Nanobody mutations against a bacterial aldo/keto reductase

Target, a bacterial aldo/keto reductase (possibly one domain of it): MSFKDKIIGRLGFGTAPLGNMFRALSDEEAAETVEAAWQQGIRFFDTAPLYGAGLSESRLGEALAKYKRSEYTLSTKVGRPISDELHAAPRAGAFGLGNQNKMLTDYSADATMRSIDGSLERLKTDRLDLVFVHDVAQDAHGDEWIEHFNIARKGAFKALSRLKEEGVIKGWGWA

Starting nanobody (both chains are numbered sequentially, with no antibody scheme): DVQLQASGGGSVQAGGSLRLSCVASQNAPRFVLAGWYRQVPGSQRERVALIAKDITSYAGSVEGRFTISRDNAKNSIYLQMNNLKPEDSAVYYCRAIYRGLYWGQGTQVTVSS

Here is the predicted structure of the unmutated complex.
């Protein structure tokens, strides 16, 4: 067993590339990428609404739809919800090659509920294993992180706790 | 297999009220994350309201006028719509999650000036 096989078999699959975060992929290339990861034994997939403004979640959900939900583990994130407002023109860089929806920063309970509802739709599933509060740390917001953390504590953390109690998610955390 | 039956739509003048109901079929699970969506032909489906336990969420356009509620004993969720406006006219769909992701067939709401 190669070193690469050990790491892949024990580590999750990050899905930022499926949201065109590095280059534009076709839907076919995205599906082949997920299939290849599956054939290598990957059973943990981590995504986020931020990755391509939902494109990564949609591509992952489509590619995994043929497998039993019990055979894999899904994580996604909240705190960067997708708005209905579109960018006026295509943008260059990591965030410009996915869907053109503007991304927000919103750690409220309301945004968290909407974000999870949208993620379940895009991922074609009725439950998530893990949900992380995205970009709440100091390195994402600088000195404003304490304010964002306090908003999340009163909002997103409460919503995620209720969703865990209801069985929609198995666990949650923040980074 | 769970089926959702949405009802309570109809025609009403602006300022009026309607109450939508969504009832799950036999063997229905407890609703865990449930909600109402609406759609005008040619537009994307809009999230109107969501409920999970004691947490609710509303679209800004309906907040203060609409109330979502859940009655697990009757396997039902409700949408009380007050002070209706013509822009609330749409087909309303319920959605529920429990061992699957289920949609009801729509119920038409029409609000005239």
């Amino acid at each position: 067993m190669s070193f690469k096989d050990k790491i892949i078999g024990r580590l999750g699959f990050g899905t930022a590339p499926l949201g065109n975060m590095f280059r534009a992929l076709s839907d076919e290339e995205a599906a082949e990428t997920v299939e290849a990861a599956w054939q290598q034994g990957i059973r943990f997939f981590d995504t986020a609404p931020l990755y391509g403004a939902g494109l990564s979640e949609s591509r992952l959900g489509e590619a995994l739809a043929k497998y039993k939900r019990s055979e894999y583990t899904l994580s996604t994130k909240v705190g960067r919800p997708i708005s209905d407002e579109l960018h006026a023109a295509p943008r260059a860089g990591a965030f410009g090659l996915g869907n053109q929806n503007k991304m927000l920063t919103d750690y409220s309970a309301d945004a968290t509920m909407r974000s999870i509802d949208g993620s379940l739709e895009r991922l074609k599933t009725d439950r998530l294993d893990l949900v992380f509060v995205h970009d709440v740390a100091q390195d994402a917001h600088g000195d404003e992180w304490i304010e964002h953390f306090n908003i999340a504590r009163k909002g997103a953390f409460k919503a995620l706790s209720r969703l865990k109690e209801e069985g929609v998610i198995k666990g949650w955390g923040w980074a | 297999d769970v089926q959702l039956q949405a009802s309570g739509g109809g025609s009403v003048q602006a300022g009026g009220s309607l109450r939508l109901s969504c009832v799950a079929s036999q063997n229905a699970p407890r609703f865990v994350l449930a909600g109402w969506y609406r759609q005008v032909p040619g537009s994307q489906r809009e999230r109107v309201a969501l409920i999970a336990k004691d947490i609710t969420s509303y679209a800004g356009s309906v907040e203060g006028r609409f109330t979502i509620s859940r009655d697990n004993a009757k396997n039902s969720i409700y949408l009380q719509m007050n002070n209706l406006k013509p822009e609330d006219s749409a087909v309303y769909y319920c959605r529920a999650i429990y061992r699957g992701l289920y949609w009801g067939q729509g119920t038409q709401v029409t609000v005239s000036s």

All structures and binding outcomes described here are computed predictions, not measurements.

1. What does D54W+R95K do to the starting nanobody? Prediction: The modelled interaction gets much weaker. In the starting design, Asp54 in CDR2 forms a salt bridge with the target's Arg162, while Arg95 in CDR3 pairs with the target's Asp117 and Glu121. The mutant cannot be placed reliably on the target. Tryptophan removes a charge and lysine offers fewer hydrogen bonds than arginine, so either could be responsible. The starting design remains the running best.

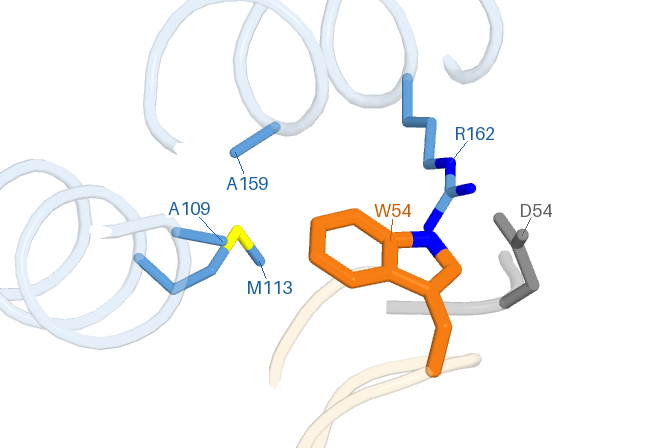
D54W beside target Ala109, Met113, Ala159 and Arg162, with the old side chain gray, the new one orange and target residues blue. Each close-up shows one of several predicted models, with close polar atoms joined by dashes; only those that persist from model to model count as bonds in the text.

2. How does V32K+K53L fare? Prediction: The pair is predicted to be advantageous and is carried forward. In CDR1, Val32 lies against the target's Glu166 and Val168, whereas Lys32 touches Glu166 alone and may suit its negative charge. In CDR2, Leu53 gives up lysine's salt bridge to target Glu165 but rests against that residue, Arg162 and Glu166. Neither mutation can be credited separately.

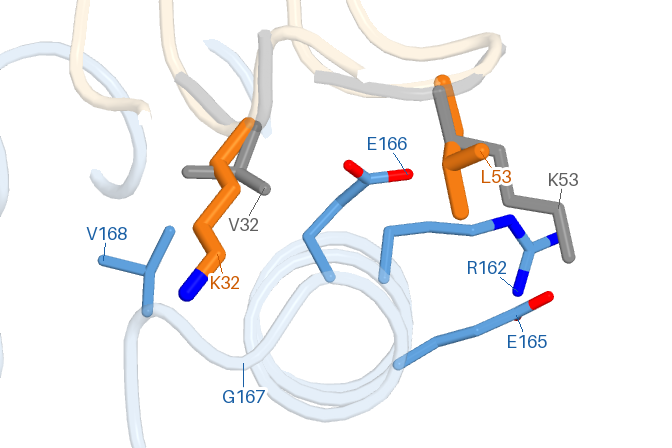
V32K and K53L with target Arg162, Glu165, Glu166, Gly167 and Val168.

3. What happens when L50Y is added? Prediction: Predicted affinity falls steeply, so the running best keeps Leu50. This CDR2 leucine sits against Met113, Arg114 and Asp117 on a target helix. With tyrosine, no dependable complex emerges, perhaps because the larger, more polar side chain does not fit that space.

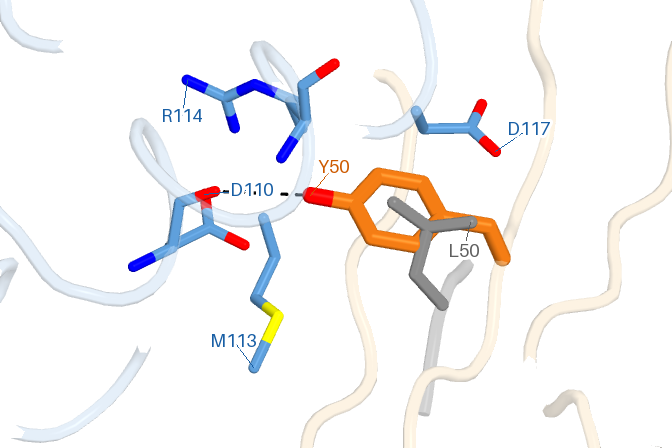
L50Y among target Asp110, Met113, Arg114 and Asp117.

4. What is the effect of D54Y+Y58N? Prediction: This design is predicted to be very damaging and is set aside. Its placement is too uncertain to show new contacts. Tyrosine lacks the charge with which binder Asp54 pairs with target Arg162, a plausible cost. Binder Tyr58 hydrogen-bonds to target Asp110 through its backbone, which asparagine could also do, although losing the ring might unsettle the nanobody itself.

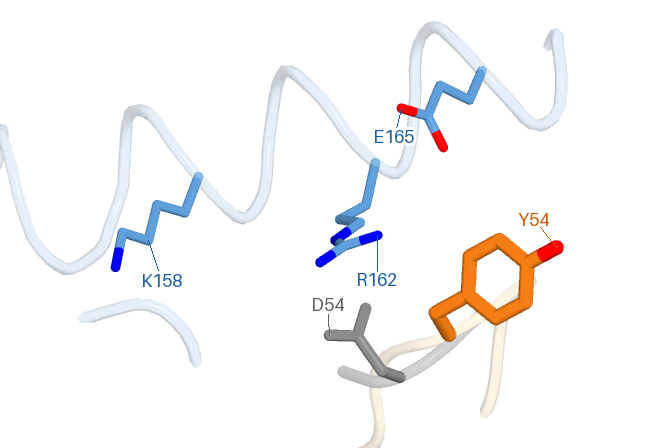
D54Y near target Lys158, Arg162 and Glu165.

5. How does D54A+R99K compare with the running best? Prediction: Predicted affinity decreases greatly, and neither mutation is kept. Binder Ala54 loses the salt bridge to target Arg162 and makes no consistent contact, while neighbouring Ile55 leaves target Lys158 and binder Lys32 picks up target Gly167. Binder position 99 only grazes target Asp126 as either arginine or lysine, so the missing aspartate seems the likelier cause.

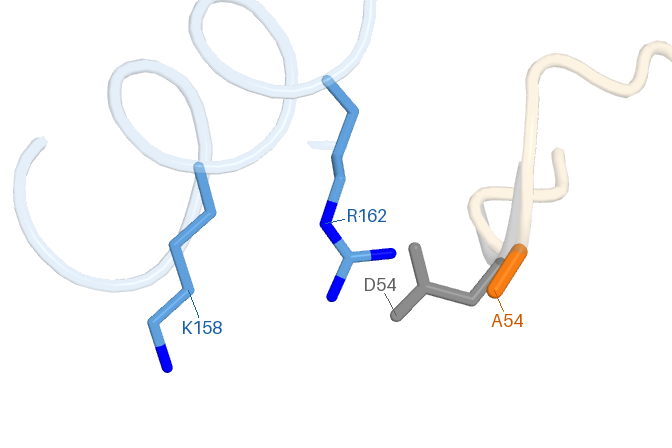
D54A with target Lys158 and Arg162.

6. What comes of K32N+S57R? Prediction: The modelled interaction gets far weaker, leaving the running best unchanged. Beforehand, binder Lys32 touches target Glu166, and binder Ser57 hydrogen-bonds to both the backbone and side chain of target Asp110. The mutant has no trustworthy binding geometry. Arginine may be too bulky to replace serine despite the nearby acid, and losing the charge at position 32 may also matter.

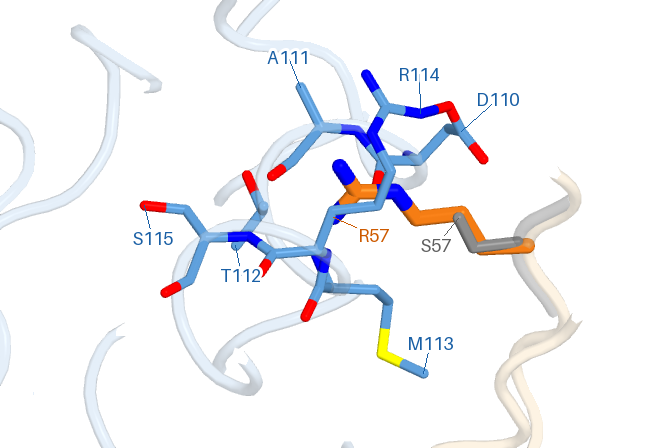
S57R laid onto the earlier design's pose, with target residues Asp110 through Ser115.

7. Where does K32N+I55W lead? Prediction: Predicted affinity falls sharply, and the design is dropped. In the running best, Ile55 nestles against the target's Met113, Lys158, Ala159 and Arg162. Tryptophan could overfill this site, but the mutant's position is too doubtful to confirm that. K32N is shared with design 6 and could contribute to both results.

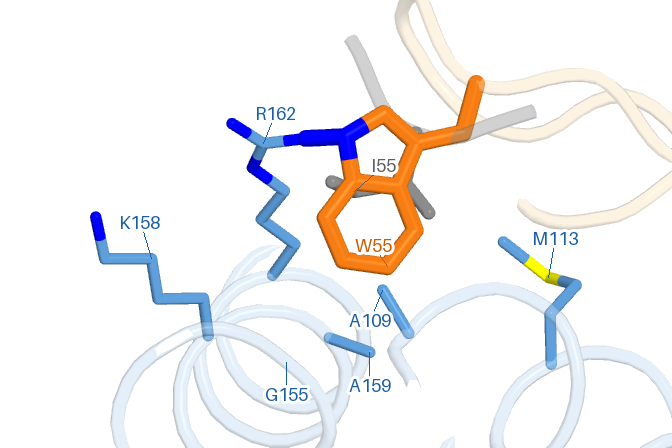
I55W amid target Ala109, Met113, Gly155, Lys158, Ala159 and Arg162.

8. What does L53R+R99Y change? Prediction: The combination is predicted to be damaging, so the running best stands. Binder Arg53 keeps leucine's contacts and adds salt bridges to target Glu165 and Glu166. In CDR3, Tyr99 brushes target Asp126 as arginine does, and Leu101 gains contact with target Lys124 and Thr125. These added contacts do not explain the loss.

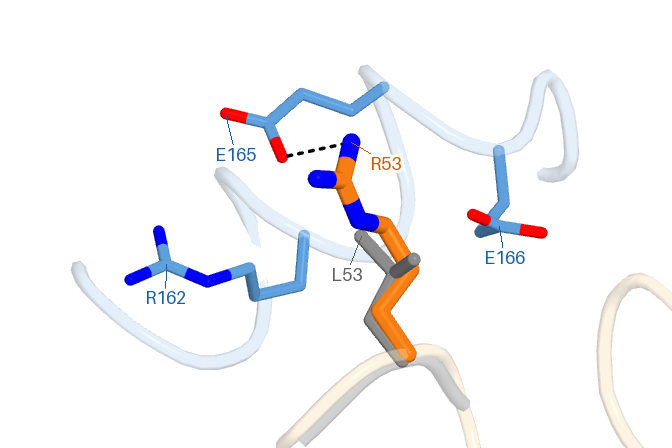
L53R facing target Arg162, Glu165 and Glu166.

9. How does the nanobody respond to K32R+L33N? Prediction: Its modelled interaction gets much weaker, and both mutations are discarded. In the running best, Lys32 meets target Glu166 and Leu33 meets target Asp117; the mutant yields no reliable arrangement. Arginine preserves the charge, which casts suspicion on replacing hydrophobic leucine with polar asparagine, though the two effects cannot be separated.

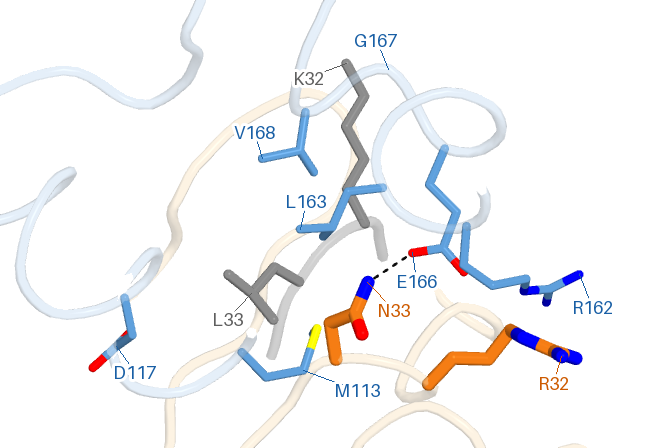
K32R and L33N with target residues including Met113, Asp117, Leu163 and Glu166.

10. What follows from L53K+L101I? Prediction: Predicted affinity rises, making this the running best. Binder Lys53 returns and restores the salt bridge to target Glu165 while still lying along Arg162 and Glu166. In CDR3, Ile101 settles against target Asp126, where leucine only skims Thr125 and Asp126. Framework Arg47 also loses contact with the like-charged target Arg114. Better charge pairing, closer CDR3 packing or both may account for the gain.

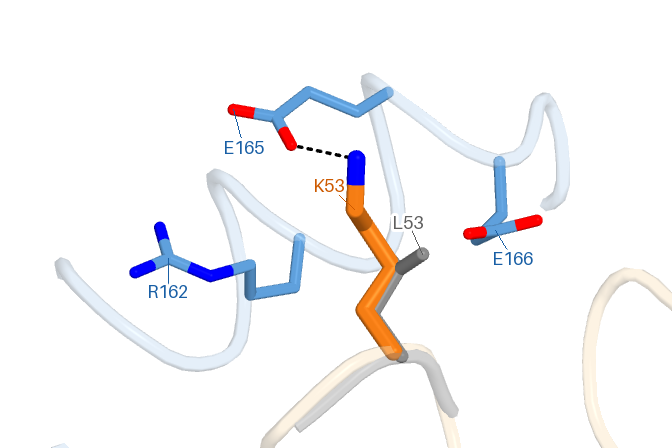
L53K alongside target Arg162, Glu165 and Glu166.

11. What if K32I+I101L comes next? Prediction: It is predicted to be highly damaging, so the binder retains Lys32 and Ile101. Ile32 still touches target Glu166 and trades Gly167 for Val168, but brings no positive charge. Binder Leu101 exchanges packing on target Asp126 for glancing contacts with Leu120, Glu121 and Thr125. Elsewhere, binder Ser57 loses its bond to the backbone of target Asp110, and binder Arg47 again meets target Arg114. The mutations may shift the fit across the interface.

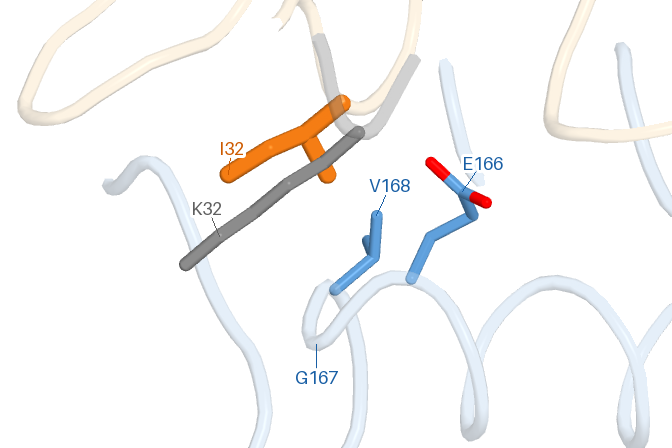
K32I next to target Glu166, Gly167 and Val168.

12. What does A34S do alone? Prediction: The modelled interaction gets stronger, and Ser34 joins the running best. Neither alanine nor serine at this CDR1 position makes lasting contact with the target. However, binder Leu33 now reaches target Met113 and Leu163, and binder Lys32 reaches target Val168, while binder Ile97 leaves target Asp126. The benefit is probably indirect, with serine adjusting how CDR1 meets these hydrophobic residues.

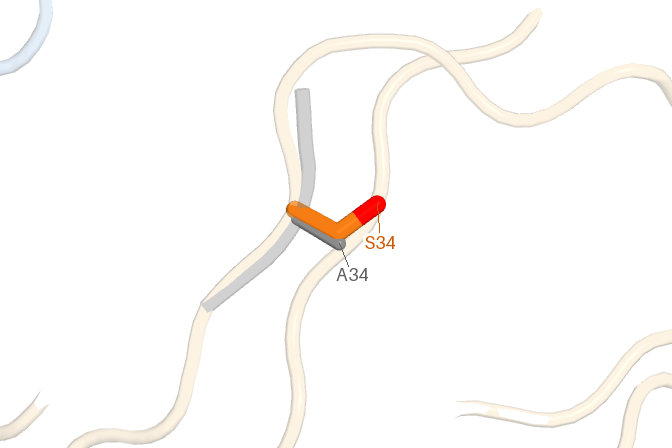
A34S, with no target residue close enough to be drawn.

13. How does R95E turn out? Prediction: Predicted affinity decreases steeply, and the binder keeps Arg95. Its salt bridge to target Asp117 gives way to two negative charges close together, which probably repel. Binder Leu33 also loses its contacts with target Met113 and Leu163 and its backbone bond to Glu166, although binder Ile97 regains target Asp126. As a single mutation, this ties the loss to position 95.

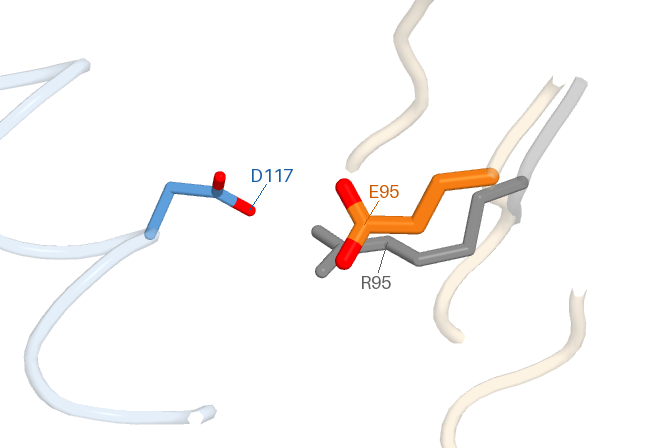
R95E opposite target Asp117.

14. What is the result of S57R+R95I? Prediction: These mutations are predicted to be severely damaging and are not adopted. No credible complex is available to inspect. The binder gives up both the Ser57 hydroxyl that bonds to target Asp110 and the Arg95 charge that pairs with target Asp117, so it may lose its hold at two points along the same helix.

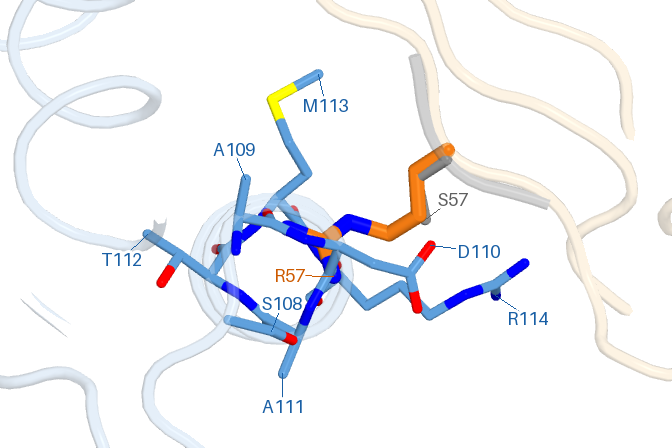
S57R overlaid on the earlier design's pose, with target residues Ser108 through Arg114.

15. How does K53L+R95N perform? Prediction: The modelled interaction gets far weaker than that of the running best, which stays in place. Binder Leu53 keeps lysine's packing and its backbone bond to target Glu166 but loses the salt bridge to Glu165. Binder Asn95, short and neutral, scarcely reaches arginine's partner, target Asp117. Since leucine at 53 is part of the gain in design 2, R95N is the stronger suspect.

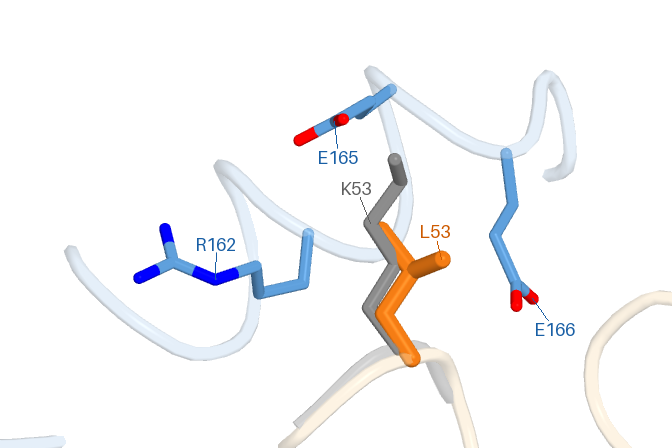
K53L against target Arg162, Glu165 and Glu166.

16. What does I51L+D54Y bring? Prediction: Predicted affinity falls a long way, and neither mutation is retained. Binder position 51 has only marginal contact with target Met113 before and after. Binder Tyr54 still touches target Arg162 but cannot form aspartate's salt bridge, which is the more probable cause. Binder Lys53 also parts from Arg162, and binder Leu33 loses target Leu163 and its backbone bond to Glu166.

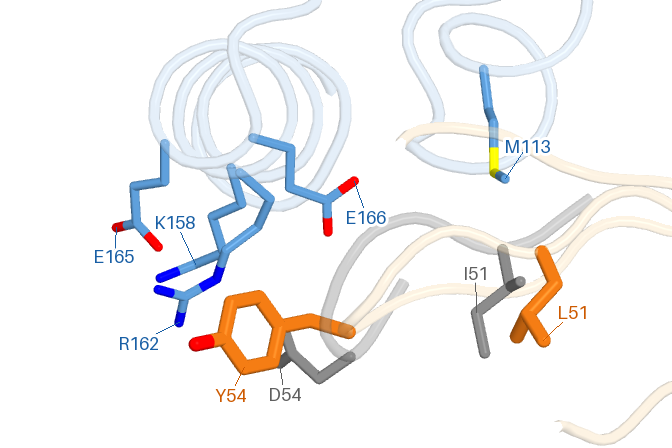
I51L and D54Y with target Met113, Lys158, Arg162, Glu165 and Glu166.

The best design overall is design 12, which differs from the start by V32K+A34S+L101I. Its modelled interaction is much stronger than the starting nanobody's, and its interface is predicted with confidence.

Final sequence: DVQLQASGGGSVQAGGSLRLSCVASQNAPRFKLSGWYRQVPGSQRERVALIAKDITSYAGSVEGRFTISRDNAKNSIYLQMNNLKPEDSAVYYCRAIYRGIYWGQGTQVTVSS

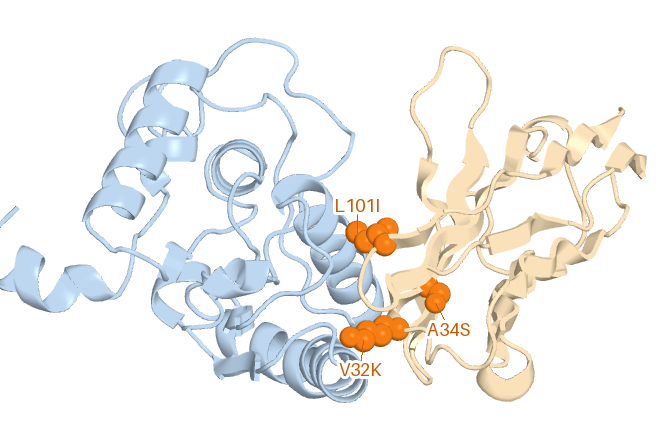
The whole final complex, with the target pale blue, the binder pale orange and the side chains that differ from the start as orange spheres.

What does this target want from a binder? The predictions favor matched charges along its helices. The best-supported are binder Arg95 against target Asp117 and binder Asp54 against target Arg162. Every design that replaces either fares much worse, although Asp54 is never changed alone. The target's acidic Glu165 and Glu166 are met by binder Lys32, Lys53 and Arg70, with leucine also workable at 53 in one setting. Framework Tyr37 and Arg47 add polar bonds to target Asp117.

Between these charges, the predictions favor medium-sized hydrophobic side chains, with binder Leu33, Leu50 and Ile55 gathered around target Met113. They also favor a small hydrogen-bonding residue, binder Ser57, at target Asp110, and binder Ile101 against the target loop at Asp126, though neither is tested alone. Serine at binder position 34 appears to help without a contact of its own.

The predictions argue against tyrosine at binder position 50, an acid at 95 and removal of the acid at 54. Less certainly, because the mutations come in pairs, they disfavor tryptophan at 55, arginine at 57, asparagine at 33 and swapping Lys32 for asparagine, isoleucine or arginine. Extra salt bridges are no guarantee of higher predicted affinity, as the design carrying Arg53 shows.